How do you get a small protein to hold on to a sheet whose greasy side chains lie among charged ones? A partner has to satisfy the exposed backbone of a strand, cover the hydrocarbon beside it, and live with the nearby arginines, lysines and glutamates. That was the problem posed by our target, an ATP synthase F1 delta/epsilon subunit N-terminal domain-containing protein from Candidatus Woesebacteria.

Here is the target: MKPQGLYLRVRNREQLVFDGPVKSVTSFNEKGEFDVLPQHANFISLVRRFLAFRDTANQKREIRLDSAIMRVIRGYVDVYLGIKK

And here is the starting design, a 75-residue minibinder: ELSLEELFRLNPSFKEALKFAFRKFAKENGADLELEESEDPEFFSIFFHDDISEEAIESFFEFFDKVIEYLLKRR

Structure prediction before any mutation:
Amino acid sequence: MKPQGLYLRVRNREQLVFDGPVKSVTSFNEKGEFDVLPQHANFISLVRRFLAFRDTANQKREIRLDSAIMRVIRGYVDVYLGIKK
Amino acid sequence: ELSLEELFRLNPSFKEALKFAFRKFAKENGADLELEESEDPEFFSIFFHDDISEEAIESFFEFFDKVIEYLLKRR
Repeated sequence: MKPQGLYLRVRNREQLVFDGPVKSVTSFNEKGEFDVLPQHANFISLVRRFLAFRDTANQKREIRLDSAIMRVIRGYVDVYLGIKK
Repeated sequence: ELSLEELFRLNPSFKEALKFAFRKFAKENGADLELEESEDPEFFSIFFHDDISEEAIESFFEFFDKVIEYLLKRR
């Protein structure tokens, strides 16, 4: 059953850093700090500075980013760390 | 068919190479994209039309995975 909120997967070249349902995702892009909303547009964005999220147990987590690609489609948020320019 | 390595080599910047790759994919698969331009050359956002089909999304995931694999292995 697909949750009404968001599902987040964060990975780098070597491992999956997080994989699970989340209540919120926040990051930083060309417009500054932004939140990913559950019923929003499908998009891809380059993000940096940080990735913050709150899991279903209300535990807040934050990952520092140098540069990453975020993909948001139909409530699935995939974040790819370690992208080289 | 243009390889990902050649595509990134031929484009003047990382941002532009990514935008070109996703635009080309969208055109070839009949999907509509909207690009949000930024003054900062390190940023862009690409938005998909709300009515994108499941078939197009699945094809996009396959293409996206190839792009990401290339970027993660690149030195």

Every structure and every conclusion about binding here came from computational prediction, not from measurement. In the starting model, the binder's second strand paired with target residues Asn42 to Leu46, while its second and third helices covered the neighboring surface. A script chose the swaps, and each round was compared with the working design, the best one so far.

## Round 1: F47Y and F61E

We began with two binder phenylalanines. Phe47, on the pairing strand, rested against the target's Ala41 and Phe43, and Phe61, in the third helix, against its Arg71 and Ile73. Adding F47Y and F61E was predicted to make binding tighter, so this became the working design.

Tyr47 kept the target's Phe43, Glu61 kept its Ile73, and the binder's Glu42 gained a salt bridge to target Arg48. An acid may have suited the basic surroundings of position 61, but we could not divide the credit between the swaps.

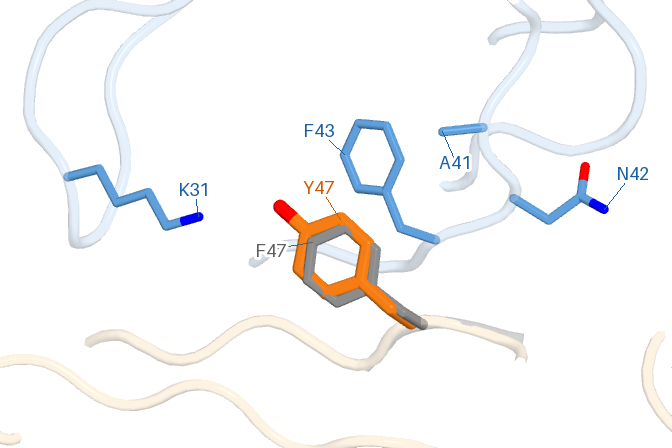
F47Y near target Ala41, Asn42 and Phe43, with the old side chain gray, the new one orange and target residues blue. Throughout, dashed lines are the polar contacts of just the one model drawn; a bond that most other predictions lack is treated as absent in the text.

## Round 2: I46V

The binder's Ile46 was hydrogen-bonded, backbone to backbone, with target Ile44. Checked in silico, I46V looked like a wash, and we left it behind. Valine made the same bond, presumably because both branched residues are comfortable in a strand.

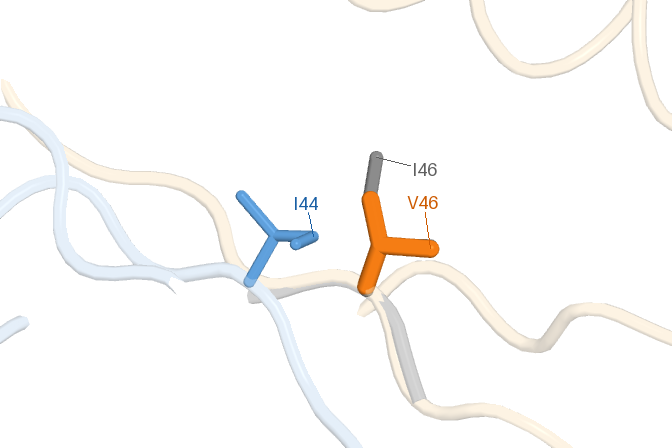
I46V beside target Ile44.

## Round 3: F64V

Phe64, in the binder's third helix, lay against target Ile44, Ile69, Arg71 and Tyr80. The modelled complex bearing F64V was likely looser than with the working design, so the swap was dropped. No reliable pose emerged to inspect, but valine was probably too small to span that patch.

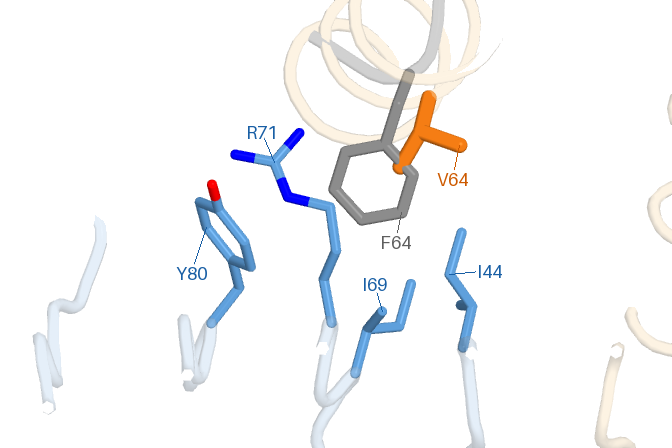
F64V with target Ile44, Ile69, Arg71 and Tyr80.

## Round 4: F64N and K73L

Next, F64N replaced the same ring, while K73L replaced a third-helix lysine that only grazed target Arg13. Our calculations indicated that the pair disfavored complex formation, and neither was kept.

Asn64 merely brushed target Ile44 and Arg71, and Leu73 stayed at the fringe. The binder's Leu71 and Arg74 gained hydrogen bonds to the backbone of target Lys84, apparently too little to offset the lost packing.

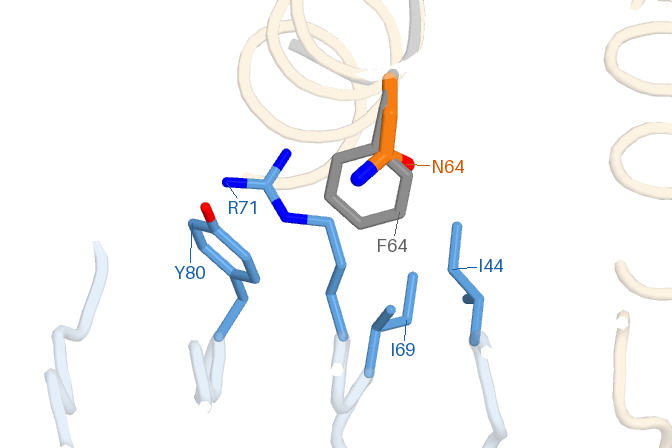
F64N with target Ile44, Ile69, Arg71 and Tyr80.

## Round 5: S45R

Ser45, midway along the binder's pairing strand, hydrogen-bonded to the target's Glu30 and to the target's own Ser45. The predicted effect of S45R on binding was a reduction, so serine stayed.

The arginine lost both bonds and leaned on target Ala41. The pose shifted, and the binder's Phe14 left target Ile83 and Lys85 for Ile69. I suspect this spot had room only for a small polar group.

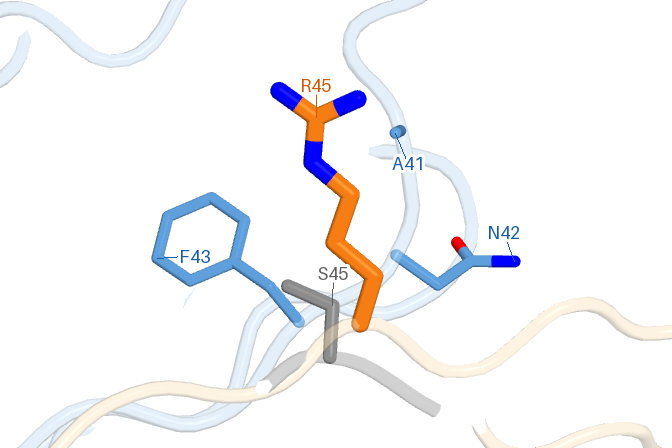
S45R near target Ala41, Asn42 and Phe43, with the old binder laid onto the new pose.

## Round 6: K73L

Now the binder's Lys73, with its glancing contact to target Arg13, was changed alone. From the prediction, I'd call K73L neutral for binding, and it was not adopted. Leucine hardly reached Arg13 either, and a few contacts elsewhere dropped away at no evident cost. That pointed to F64N as the trouble in round 4.

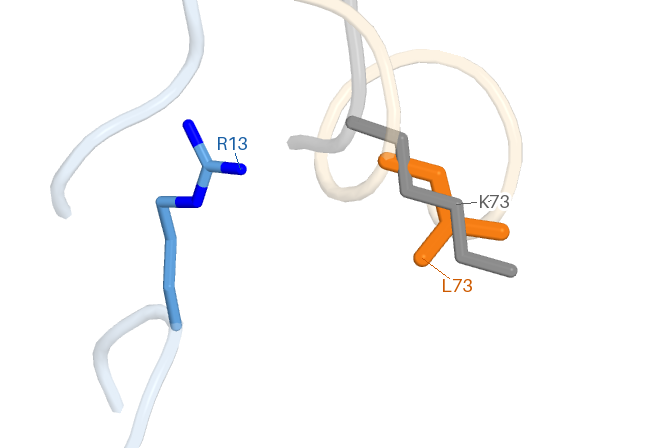
K73L near target Arg13.

## Round 7: Y47H and F64D

The binder's Tyr47 sat against target Phe43, and its Phe64 still covered the patch around target Ile44 and Tyr80. Adding Y47H and F64D was expected to make binding much weaker, and both were discarded.

The model found no trustworthy pose. Burying a carboxylate against hydrocarbon is costly, which would fit the other swaps at position 64, though the histidine may have contributed.

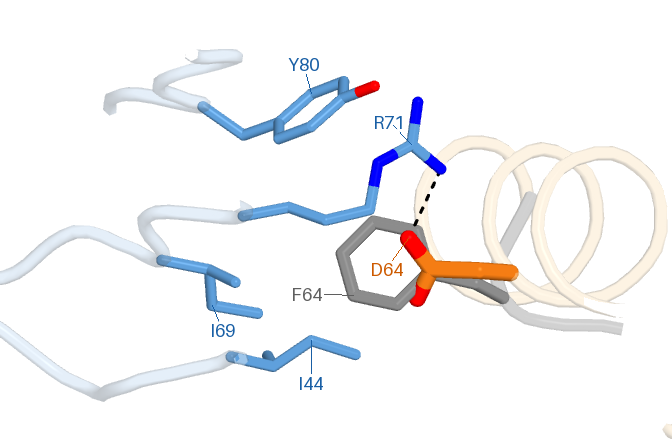
F64D with target Ile44, Ile69, Arg71 and Tyr80.

## Round 8: F48L

Further along the binder's strand, Phe48 made a backbone hydrogen bond with target Asn42 and touched both that residue and Ile73. Checked in silico, F48L looked like an upgrade, and it joined the working design.

Leucine kept both interactions with Asn42 but let go of Ile73, and the binder's Ser38 left target Glu30. The contacts did not explain the gain.

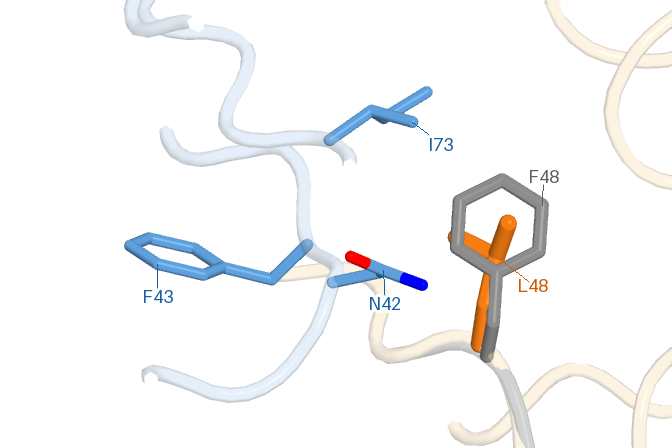
F48L with target Asn42, Phe43 and Ile73.

## Round 9: L72E

Leu72, late in the binder's third helix, packed against target Arg13 and Ile83 and hydrogen-bonded to Arg13 through backbone. The modelled complex bearing L72E was likely no different in strength, so leucine remained.

Glutamate still touched Arg13 and formed a salt bridge with target Arg11, but lost Ile83 and the hydrogen bond. The trade seemed to be an even one.

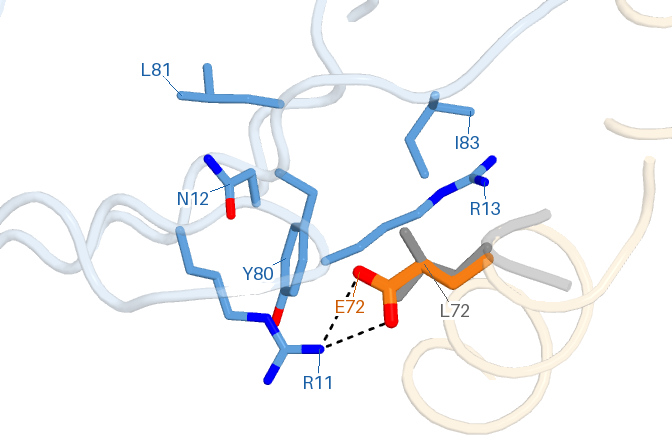
L72E near target Arg11, Arg13 and Ile83.

## Round 10: L18T and E61D

Leu18, in the binder's second helix, touched target Leu46, while its Glu61 touched target Ile73. Our calculations indicated that L18T with E61D strongly disfavored complex formation, and we kept neither.

Thr18 had no lasting target contact. Asp61 exchanged Ile73 for a salt bridge to target Arg71, and the binder's Leu71 came off target Ile83. Lost hydrophobic packing may have outweighed the new charge pair, with either swap possibly responsible.

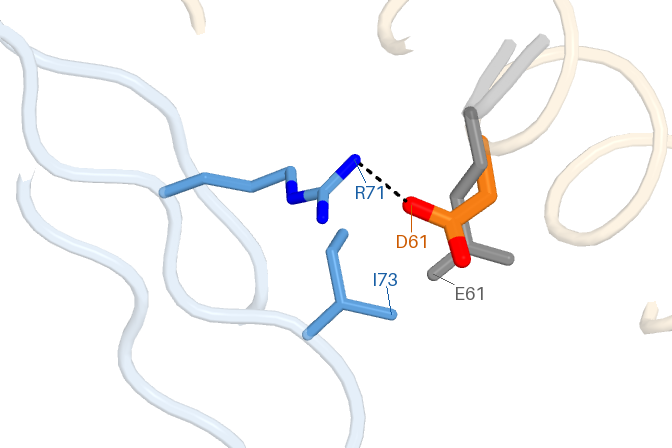
E61D with target Arg71 and Ile73.

## Round 11: I57A

Ile57, in the binder's third helix, made only light contact with target Asn42, Ile73 and Arg74. The computed effect of I57A on binding was a reduction, so it was set aside.

Alanine settled against Arg74, but the binder's Glu54 lost its salt bridge to that arginine, and its Glu61 left target Ile73. Isoleucine may have been a spacer that held the helix in position.

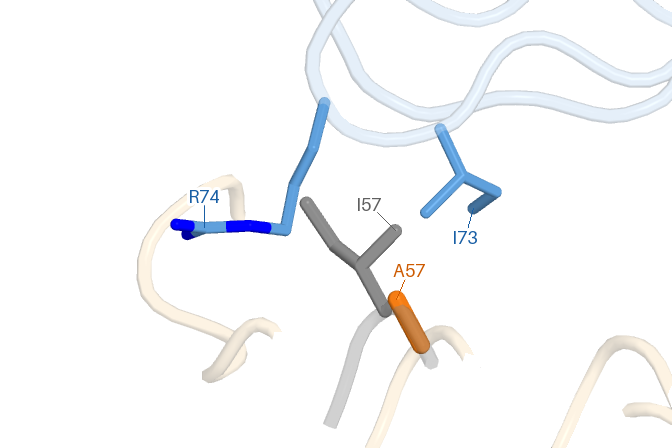
I57A near target Ile73 and Arg74, with the old binder laid onto the new pose.

## Round 12: I46V and I68V

Two binder isoleucines became valines: Ile46, paired with the backbone of target Ile44, and Ile68, in the third helix against target Ile69 and Tyr80. On the prediction, I'd call I46V with I68V a winner for binding, and both went into the working design.

Val46 kept its hydrogen bond and now also packed against Ile44, while Val68 retained only Tyr80. The binder's Leu71 gained a backbone hydrogen bond to target Lys84, and its Arg74 came to rest on that lysine. Perhaps the helix seated more closely. I46V alone had been neutral in an earlier design, but I68V was never tested by itself.

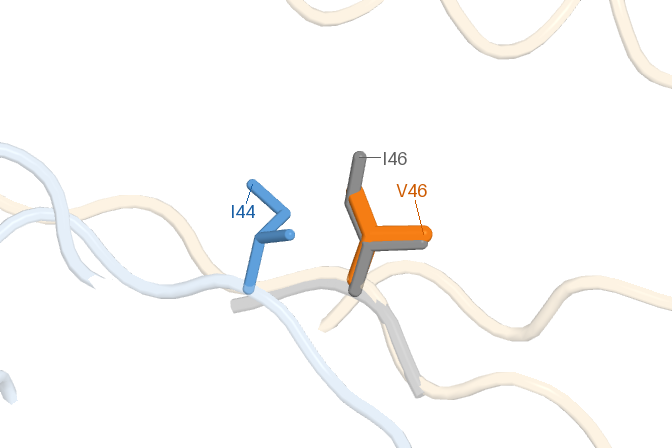
I46V beside target Ile44.

## Round 13: L71A

The binder's Leu71, near the end of the third helix, lay on target Ile83 and bonded to the backbone of target Lys84. Adding L71A was predicted to make binding much weaker, so leucine stayed.

Alanine held no steady contact, and the binder's Arg74 lost Lys84 too. The leucine side chain probably pinned the target's tail where the backbone bond could form.

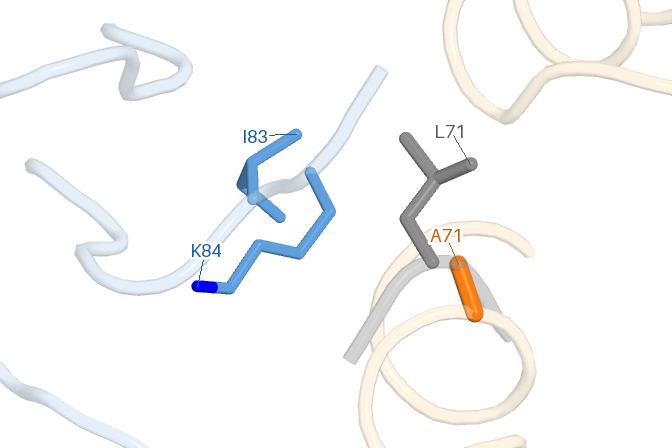
L71A with target Ile83 and Lys84.

## Round 14: E61F and L71M

By now the binder's Glu61 had a salt bridge to target Arg71 as well as its contact with Ile73, and its Leu71 still held the target's Ile83 and Lys84. Checked in silico, E61F with L71M looked like a major downgrade, and both were rejected.

There was no dependable pose. Phenylalanine could not supply the salt bridge, and flexible methionine may have anchored the tail less well, but the two effects could not be separated.

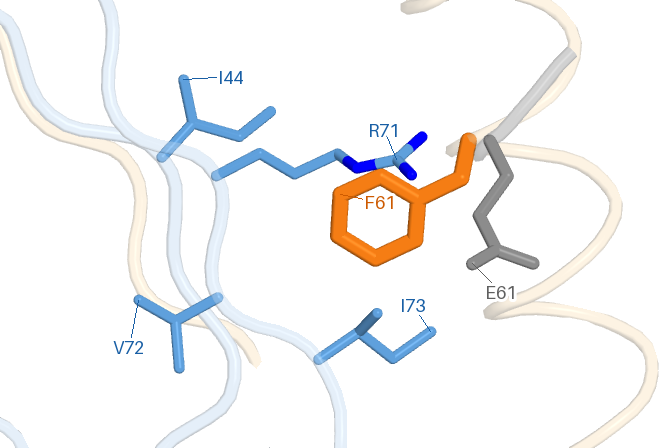
E61F with target Ile44, Arg71 and Ile73.

## Round 15: R75Q

Arg75, the binder's C-terminal residue, had no persistent contact with the target. The modelled complex bearing R75Q was likely tighter, and the swap was carried forward.

Glutamine made no steady contact either, so contacts offered no explanation. In the starting model, though, Arg75 had been close to target Lys84, and removing its charge may have eased some repulsion.

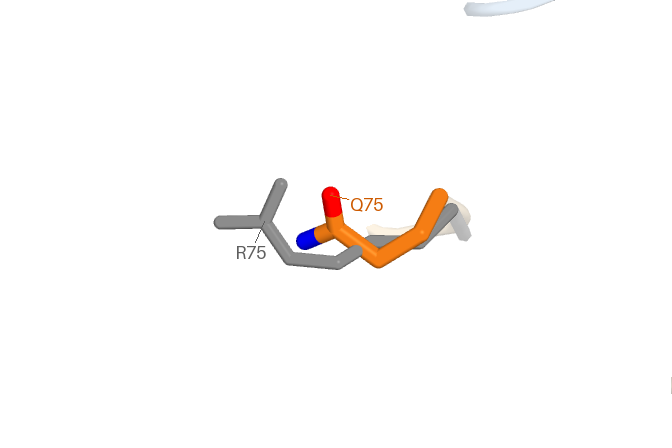
R75Q, with no target residue close enough to be drawn.

## Round 16: F22M and P41L

Phe22, in the binder's second helix, packed against target Ile44, whereas Pro41, in a binder loop, had no regular partner. Our calculations indicated that F22M with P41L strongly disfavored complex formation, and the working design stood.

Met22 scarcely reached Ile44, and Leu41 found no partner. The binder's Glu61 lost its bridge to target Arg71, and its Leu71 lost target Ile83. Thinner packing, a looser loop, or both could have been the cause.

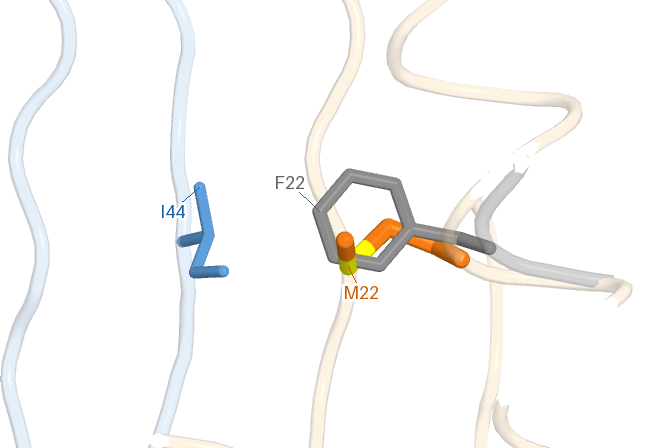
F22M beside target Ile44.

## Round 17: L18I and F43L

The binder's Leu18 now only skimmed target Leu46, and its Phe43, just before the pairing strand, lay against target Phe28, Asn29, Glu30 and Arg48. The predicted effect of L18I with F43L was a large reduction in binding, so neither was retained.

Ile18 lost steady contact. Leu43 kept the old partners and added target Leu46 and Val47, but the binder's Tyr47 lost a hydrogen bond to target Glu30. More contacts did not mean a better fit. The flat ring may have mattered, or isoleucine, branched near the backbone, may have disturbed the helix.

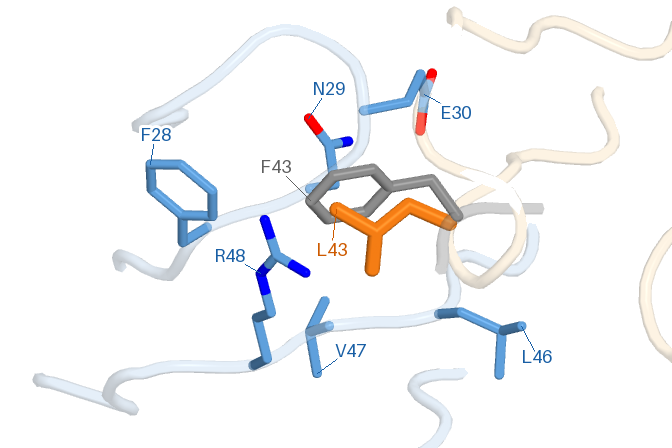
F43L with target Phe28, Asn29, Glu30 and Arg48.

## What the target wanted

The best design came from round 15 and carried I46V, F47Y, F48L, F61E, I68V and R75Q. It was predicted to bind far better than the start, with a confidently modelled interface.

Here is its sequence: ELSLEELFRLNPSFKEALKFAFRKFAKENGADLELEESEDPEFFSVYLHDDISEEAIESFEEFFDKVVEYLLKRQ

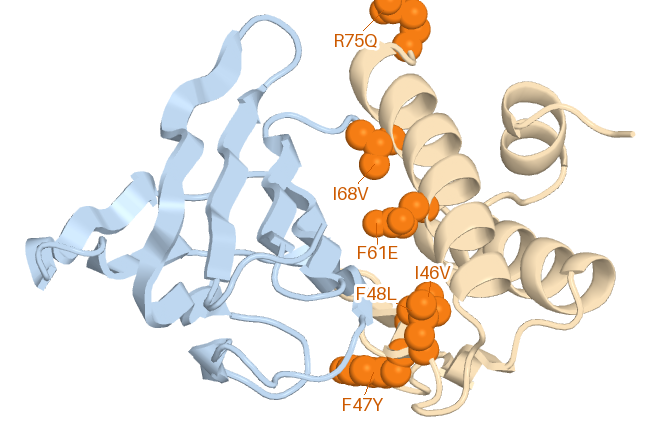
The whole final complex, with the target pale blue, the binder pale orange and side chains that differ from the start as orange spheres.

So what should you take away? The predictions favored a binder strand, Phe44 to Leu48, paired with the target's Asn42 to Leu46, with a small hydrogen-bonding serine at binder position 45 and leucine over phenylalanine at 48. On the third helix they favored a large aromatic at 64 over the target's Ile44, Ile69 and Tyr80, leucine at 71 against target Ile83, and isoleucine over alanine at 57.

Around that core, the favored design set acids against the target's bases: Glu42 with Arg48 and Lys85, Glu54 with Arg74, and Glu61 and Asp65 with Arg71. It also ended in neutral glutamine. Binder positions 72 and 73 tolerated the swaps we tried.

The predictions argued against small or polar residues at binder position 64, alanine at 57 or 71, and arginine at 45. I would also be wary of changing the binder's Leu18, Phe22, Pro41 or Phe43, although that evidence came only from paired swaps.